The target is a bacterial enamine/imine deaminase.

Target sequence: MRKIQVKDVPEPKGHYTPAIESGGLVFASGMLPVDLGTGAPIMGSFEEQLEVLFFNLGALLKSAGCTKDDVVKITAYISDIALWARFNAAYSAFFEGHKPARTVVPLGGKLHYGLDVEIEFVAERR

Starting minibinder sequence: SELEEALRIVQAARRRLEPIVDAAMRALGSSPDDDLSEDLRLLRVLRATRRIERELEARIAAQ

Folding the sequences together gives this model.
């Protein structure tokens, strides 16, 4: 088992690890659209939240020694079903031709800090 | 006005930054050896530019 930490990002203060590699797989904690350096939540549009969220996803993948093509499972949480199409547009742009197994859960309520989206993933170390 | 000229300048900066950041985001996660520090800096500048734009728009609307 190997704990994964994004370089130059403070360790989380909560009782969790950003990602863990075990058995050839990488298990990522839910990521929120927060600035990686400051931890400040993104107080902009849903598209601005998505932009930062996918940056954070890419950063964690890099720290795990993975690429987006190594992602096997995505679970996404959105605050409102009305955001589905806008979420899917950014998601498709990030993954391009790669199609992970996917679940998207509309919560009917805001995530931590009043944010609208959170993603967790499983990736394969190759 | 001074505010309207400032808004035009900020909008021009945003329009130049957006395709650069979009290209970096599309490349993000494509190689485990990528240096993300430059991309983070660019993303932060774009976000700050958008915030300033919204503040200027609000001030103009309040005139």
């Amino acid at each position: 088992m190997r704990k994964i930490q994004v370089k130059d990002v403070p360790e989380p203060k909560g009782h969790y690890t950003p990602a863990i590699e075990s058995g050839g797989l990488v298990f990522a904690s839910g990521m929120l659209p927060v600035d990686l350096g400051t931890g400040a939540p993104i107080m902009g549009s849903f598209e601005e939240q998505l932009e930062v969220l996918f940056f954070n996803l890419g950063a964690l993948l890099k720290s795990a020694g993975c690429t987006k093509d190594d992602v096997v499972k995505i679970t996404a949480y959105i605050s409102d079903i009305a955001l589905w199409a806008r979420f899917n547009a950014a998601y498709s742009a990030f993954f391009e031709g790669h199609k992970p197994a996917r679940t998207v859960v509309p919560l009917g309520g805001k995530l931590h800090y009043g944010l609208d989206v959170e993603i967790e993933f499983v990736a394969e170390r190759r | 006005s001074e505010l309207e000229e400032a808004l035009r300048i900020v909008q021009a900066a945003r329009r130049r930054l957006e395709p650069i950041v979009d290209a970096a985001m599309r490349a993000l996660g494509s190689s485990p050896d990528d240096d993300l520090s430059e991309d983070l800096r660019l993303l932060r500048v774009l976000r700050a530019t958008r915030r300033i734009e919204r503040e200027l728009e609000a001030r103009i609307a309040a005139q």

All structures and binding outcomes here are computed predictions, with no measurements behind them.

Problem 1. How does the binder mutation M25I, in helix 1, compare with the starting design?

Solution. It is predicted to bind better and becomes the current lead. Isoleucine keeps methionine's contacts with target E51, F54 and F55 and also reaches F94. Elsewhere, binder L28 meets target A59, and binder S30 hydrogen-bonds to target K68. The stiffer, branched side chain may fit this aromatic patch more snugly.

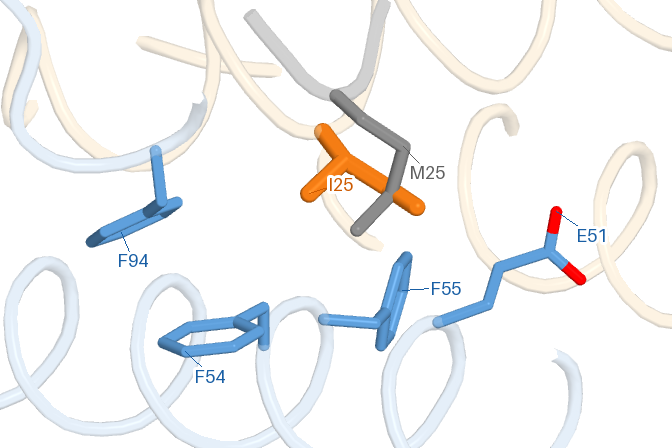
M25I is shown with target E51, F54, F55 and F94, with the old side chain gray, the new one orange and target residues blue. Only one of the repeated predictions is pictured each time, with dashes for its possible hydrogen bonds; only those that persist from model to model count as bonds in the text.

Problem 2. What happens when the current lead takes V21I, D39S, L43M and L46P together?

Solution. The variant scores far below the lead and is dropped. In the lead, binder L43 rests against target E51, V52 and F55, binder D39 meets F55, and binder V21 and L46 graze E51. The variant cannot be placed reliably, so its contacts are unknown. Proline could disrupt helix 2, but the trial does not isolate it.

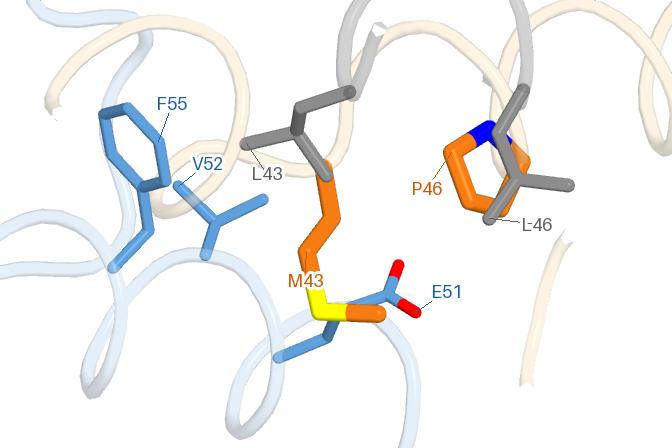
L43M and L46P are overlaid on the earlier design's pose beside target E51, V52 and F55.

Problem 3. How does the combination V21F, L28R, L36M and R44Q fare?

Solution. The calculation strongly disfavors it and yields no dependable arrangement of the complex. In the lead, which stands, binder L28 and L36 cover target F55 and A59, while binder R44 forms a salt bridge with target D35. Putting charge on a nonpolar patch and removing an ion pair are both plausible costs.

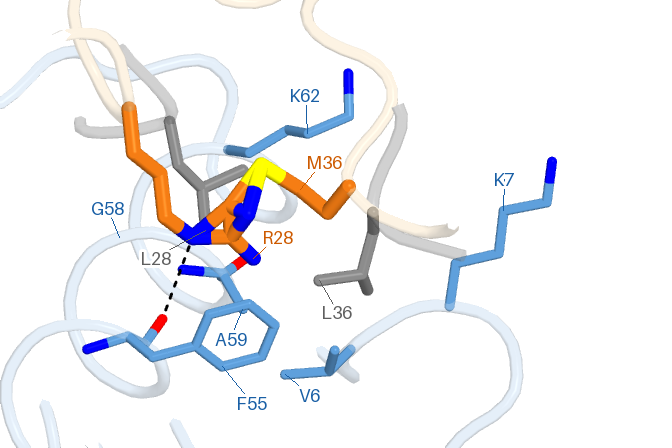
L28R and L36M appear with target V6, K7, F55, G58, A59 and K62.

Problem 4. Do I25T, R26N, L36Q and D39S together help or hurt?

Solution. They are predicted to destabilize the complex and are not kept. Binder T25 retains the aromatic contacts but loses target E51, and binder positions 26 and 30 lose their hydrogen bonds to target K68. Binder Q36 leaves target F55 and A59 for target L36 and the K7 backbone, while binder S39 still meets F55. The new contacts apparently do not repay the losses.

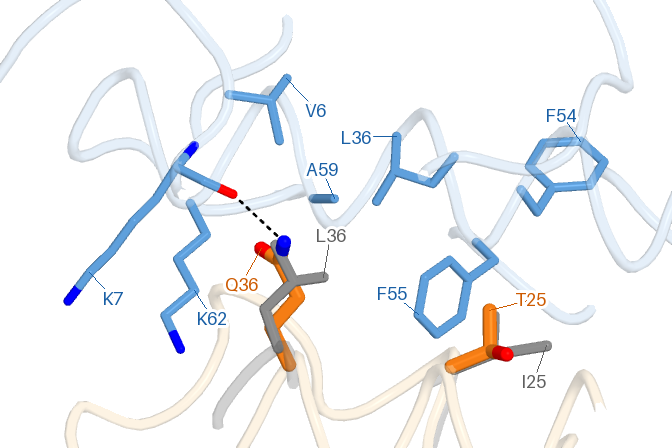
L36Q and I25T are drawn with target V6, K7, L36, F54, F55, A59 and K62.

Problem 5. What is the effect of R26Q, G29W, R47K and R50H?

Solution. Predicted binding is far worse, so the lead is unchanged. There, binder R26 and G29 make backbone hydrogen bonds with target K68, binder R47 pairs with target D35, and binder R50 with target E48 and E51. No trustworthy pose emerges for the variant. Tryptophan may not fit where glycine approaches so closely, though the other mutations could contribute.

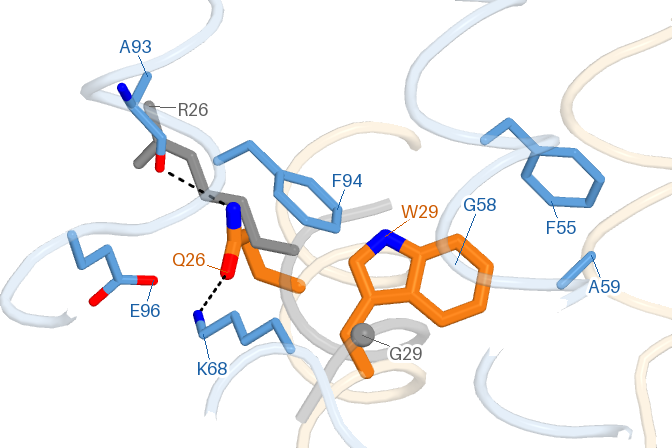
G29W and R26Q are shown with target F55, G58, A59, K68, A93, F94 and E96.

Problem 6. What does L43R, in helix 2, do on its own?

Solution. It scores far below the current lead and is discarded. Binder L43 lies against target E51, V52 and F55, whereas the arginine variant finds no convincing placement. Despite the nearby glutamate, this spot seems to need a nonpolar side chain, probably because burying a charge against valine and phenylalanine is costly.

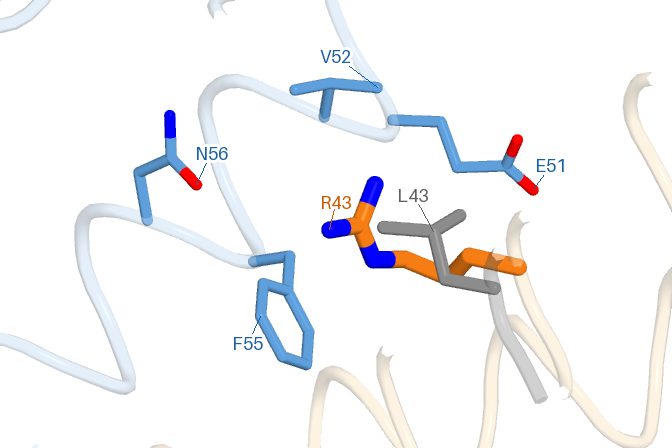
L43R is drawn beside target E51, V52, F55 and N56.

Problem 7. Where does a variant with L28V, P32A, R47L and R50Y stand?

Solution. It scores above the current lead, and all four mutations carry forward. Binder V28 keeps leucine's contacts with target F55, G58 and A59. Binder A32 gives up proline's contact with target G65 and only brushes K62. Binder L47 trades a salt bridge to target D35 and contact with I42 for packing against E48 and V52. Binder Y50 still lies against target E48 but replaces arginine's salt bridges with a hydrogen bond to E51. Added nonpolar packing may outweigh the lost ion pairs, although no single mutation can be credited.

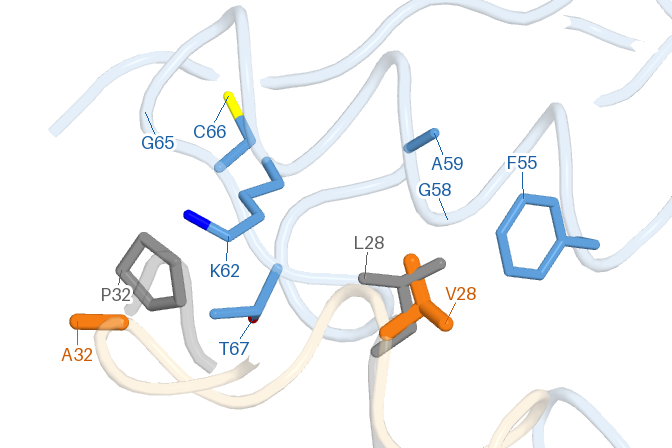
L28V and P32A appear with target F55, G58, A59, K62, G65, C66 and T67.

Problem 8. What follows from R26M, V28Y, S31W and R44H?

Solution. The set is disfavored by the calculation and left behind. Binder M26 meets target F94 but loses the K68 hydrogen bond, and binder Y28 has no consistent partner. Binder W31 reaches target K62 and C66, while binder H44 holds target D35 by a hydrogen bond instead of a salt bridge. The binder shifts, perhaps to accommodate the larger rings, and its I25 moves from target E51, F54 and F94 to G58 and A59.

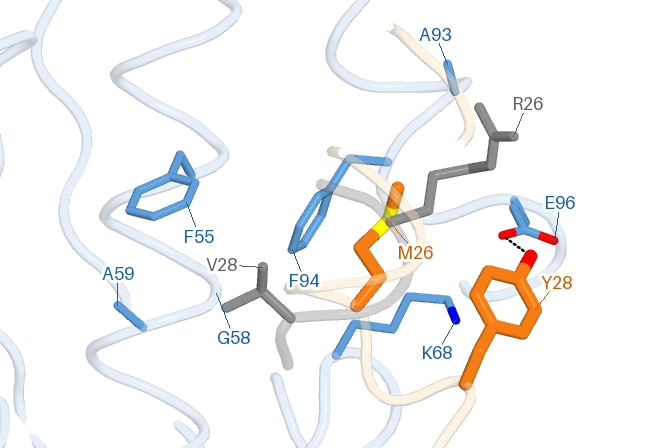
R26M and V28Y are shown with target F55, G58, A59, K68, A93, F94 and E96.

Problem 9. How does S30H, in the binder's loop, affect the prediction?

Solution. The variant is predicted to bind worse, and serine stays. Histidine settles against target T67 and K68, which serine only skims, but binder V28 loses target A59. Extra bulk in the loop may nudge the end of helix 1 out of place.

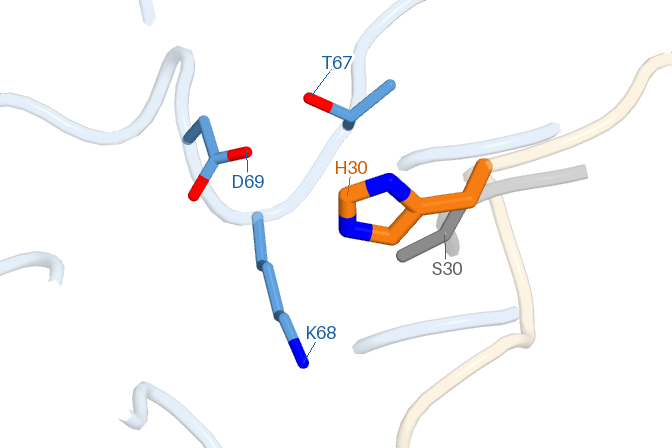
S30H is drawn with target T67, K68 and D69.

Problem 10. What comes of pairing L46Q with R54K in helix 2?

Solution. The pair is predicted to destabilize the complex greatly and is rejected. In the lead, binder R54 forms a salt bridge with target E48, and binder L46 has only marginal contact with target E51. Lysine's shorter reach or poorer packing within the binder could matter, but the variant's pose is too uncertain to tell.

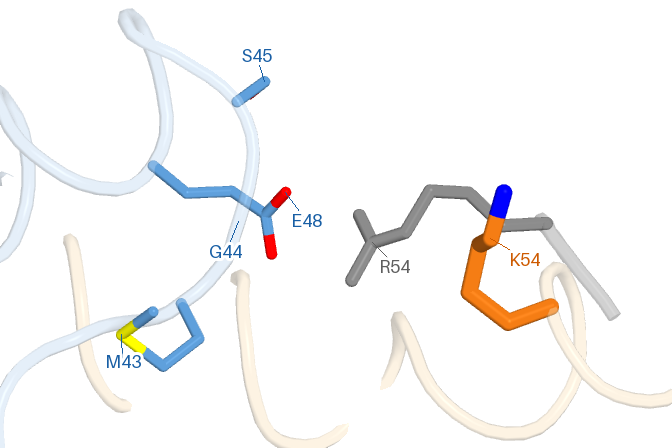
R54K is superimposed on the earlier design's pose near target M43, G44, S45 and E48.

Problem 11. How does D22Q, in helix 1, compare with the current lead?

Solution. The calculation favors it, making it the new lead. Binder D22 holds a negative charge close to target E51, whereas neutral glutamine hydrogen-bonds to that carboxylate. Binder R26 also gains target A93, and binder A32 makes a backbone hydrogen bond with target K62. Replacing repulsion with a hydrogen bond likely explains the gain, even though binder E18 now approaches E51.

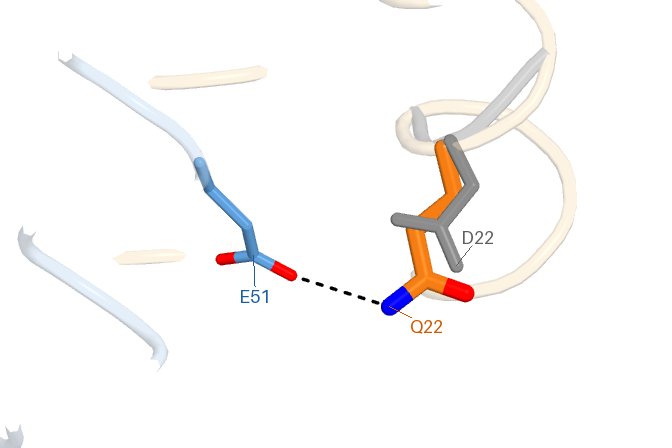
D22Q is shown beside target E51.

Problem 12. What results from S31Q together with L43V?

Solution. This variant scores far below the lead and is set aside. Binder Q31 loses serine's backbone hydrogen bond with target K62. Binder V43 keeps target F55 but no longer reaches V52, and binder L47 slips from target E48 toward I42. Valine may be too short here, though the loop mutation could share the blame.

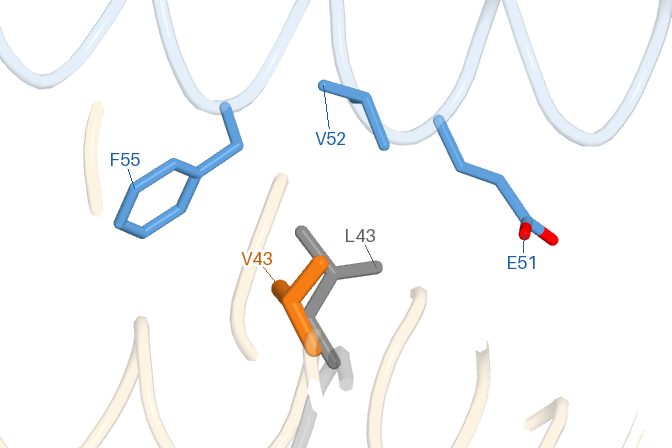
L43V appears with target E51, V52 and F55.

Problem 13. How does the calculation treat R26Y with R44Q?

Solution. It heavily disfavors them, and both arginines remain. Binder Y26 keeps the backbone hydrogen bond with target K68 and exchanges contact with E96 for F94. Binder Q44 reduces the salt bridge with target D35 to a hydrogen bond. Binder A32 and L47 also lose target K62 and E48, respectively. Removing positive charge near acidic residues may hurt, but these modest contact changes do not fully explain so large a drop.

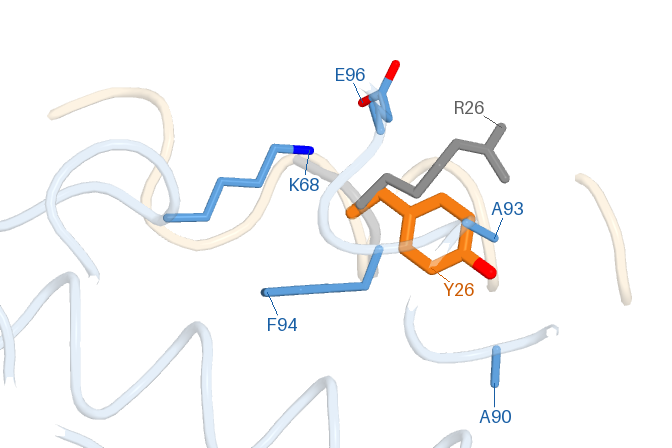
R26Y is drawn with target K68, A90, A93, F94 and E96.

Problem 14. What does the single mutation V28M do?

Solution. Modelled binding is worse, so valine is retained. Methionine adds target A59 to valine's contacts with F55 and G58, but binder S31 and A32 lose their backbone hydrogen bonds with target K62, and binder L36 loses its packing there. The longer side chain seems to gain a local contact at the loop's expense.

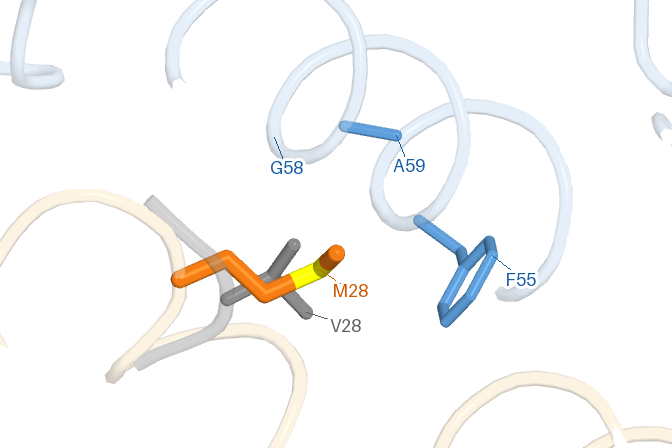
V28M is shown with target F55, G58 and A59.

Problem 15. What is the effect of G29A, at the end of helix 1?

Solution. It scores far below the current lead, which keeps its glycine. Binder G29 lightly contacts target G58, C66 and T67, and with alanine the binder has no well-defined position. There may be no room for even a methyl group, or the turn may need backbone angles that suit glycine. Either reading fits the earlier trial containing G29W.

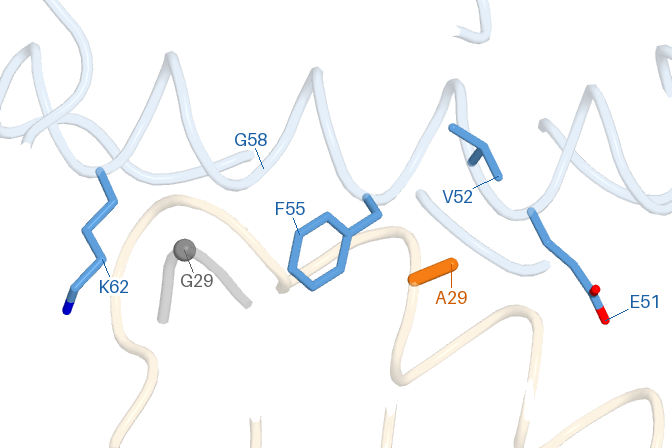
G29A is laid onto the earlier design's pose with target E51, V52, F55, G58 and K62.

Problem 16. How do D34T and Y50K fare together?

Solution. They are predicted to stabilize the complex, and both are kept. Binder K50 still rests on target E48 and replaces tyrosine's hydrogen bond to E51 with a salt bridge. Binder T34, like the aspartate before it, hardly reaches target K62. Binder L36 moves from target K62 to F55, and binder S31 loses its K62 hydrogen bond. The new ion pair is a plausible source of the gain, but neither mutation is tested alone.

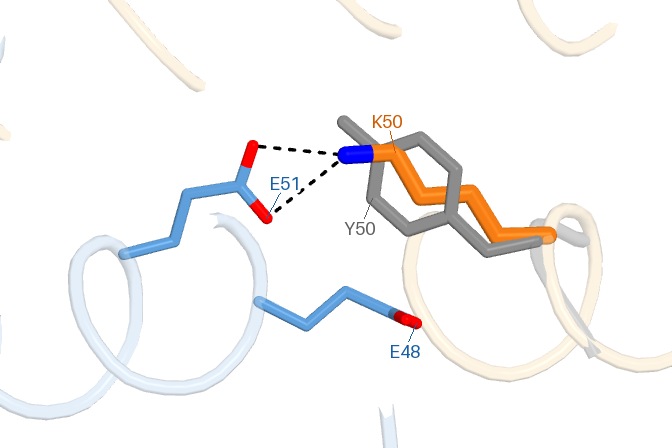
Y50K appears beside target E48 and E51.

The design from trial 16 is the overall best and is predicted to bind far better than the start, with a confidently modelled interface. Relative to the start, it carries D22Q, M25I, L28V, P32A, D34T, R47L and R50K.

Final sequence: SELEEALRIVQAARRRLEPIVQAAIRAVGSSADTDLSEDLRLLRVLLATKRIERELEARIAAQ

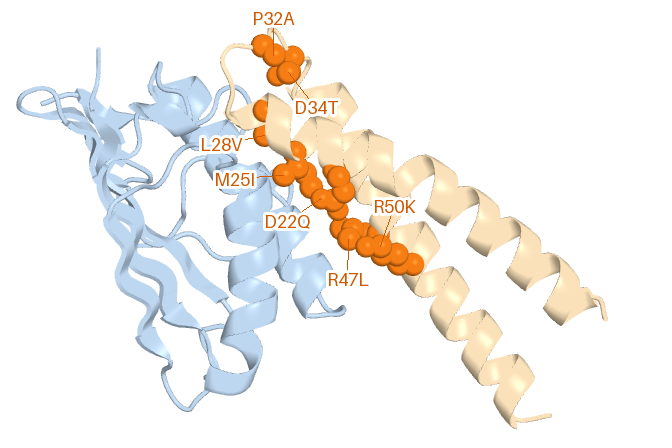
The whole final complex is shown with the target pale blue, the binder pale orange and the side chains that differ from the start as orange spheres.

Against this target, the predictions favor a nonpolar center built around target F55 and its neighbors V52, F54, G58 and A59. The binder covers it with isoleucine at 25, compact valine at 28 and leucines at 36 and 43. Arginine at 43 and methionine at 28 are each disfavored alone, and combinations that put polar or bulky residues into this center also score lower.

Around that center, the predictions favor partners for the target's acidic residues: binder R44 for target D35, binder K50 for target E51 and binder R54 for target E48, with neutral glutamine preferred to aspartate at binder position 22. Not every salt bridge appears essential, since binder position 47 accepts leucine as part of a favored combination.

Near the binder's loop, the predictions favor keeping G29 and a small residue at 30, along with the backbone hydrogen bonds to target K62 and K68. Added bulk there is best avoided, even when it makes new contacts, as is probably a proline within helix 2.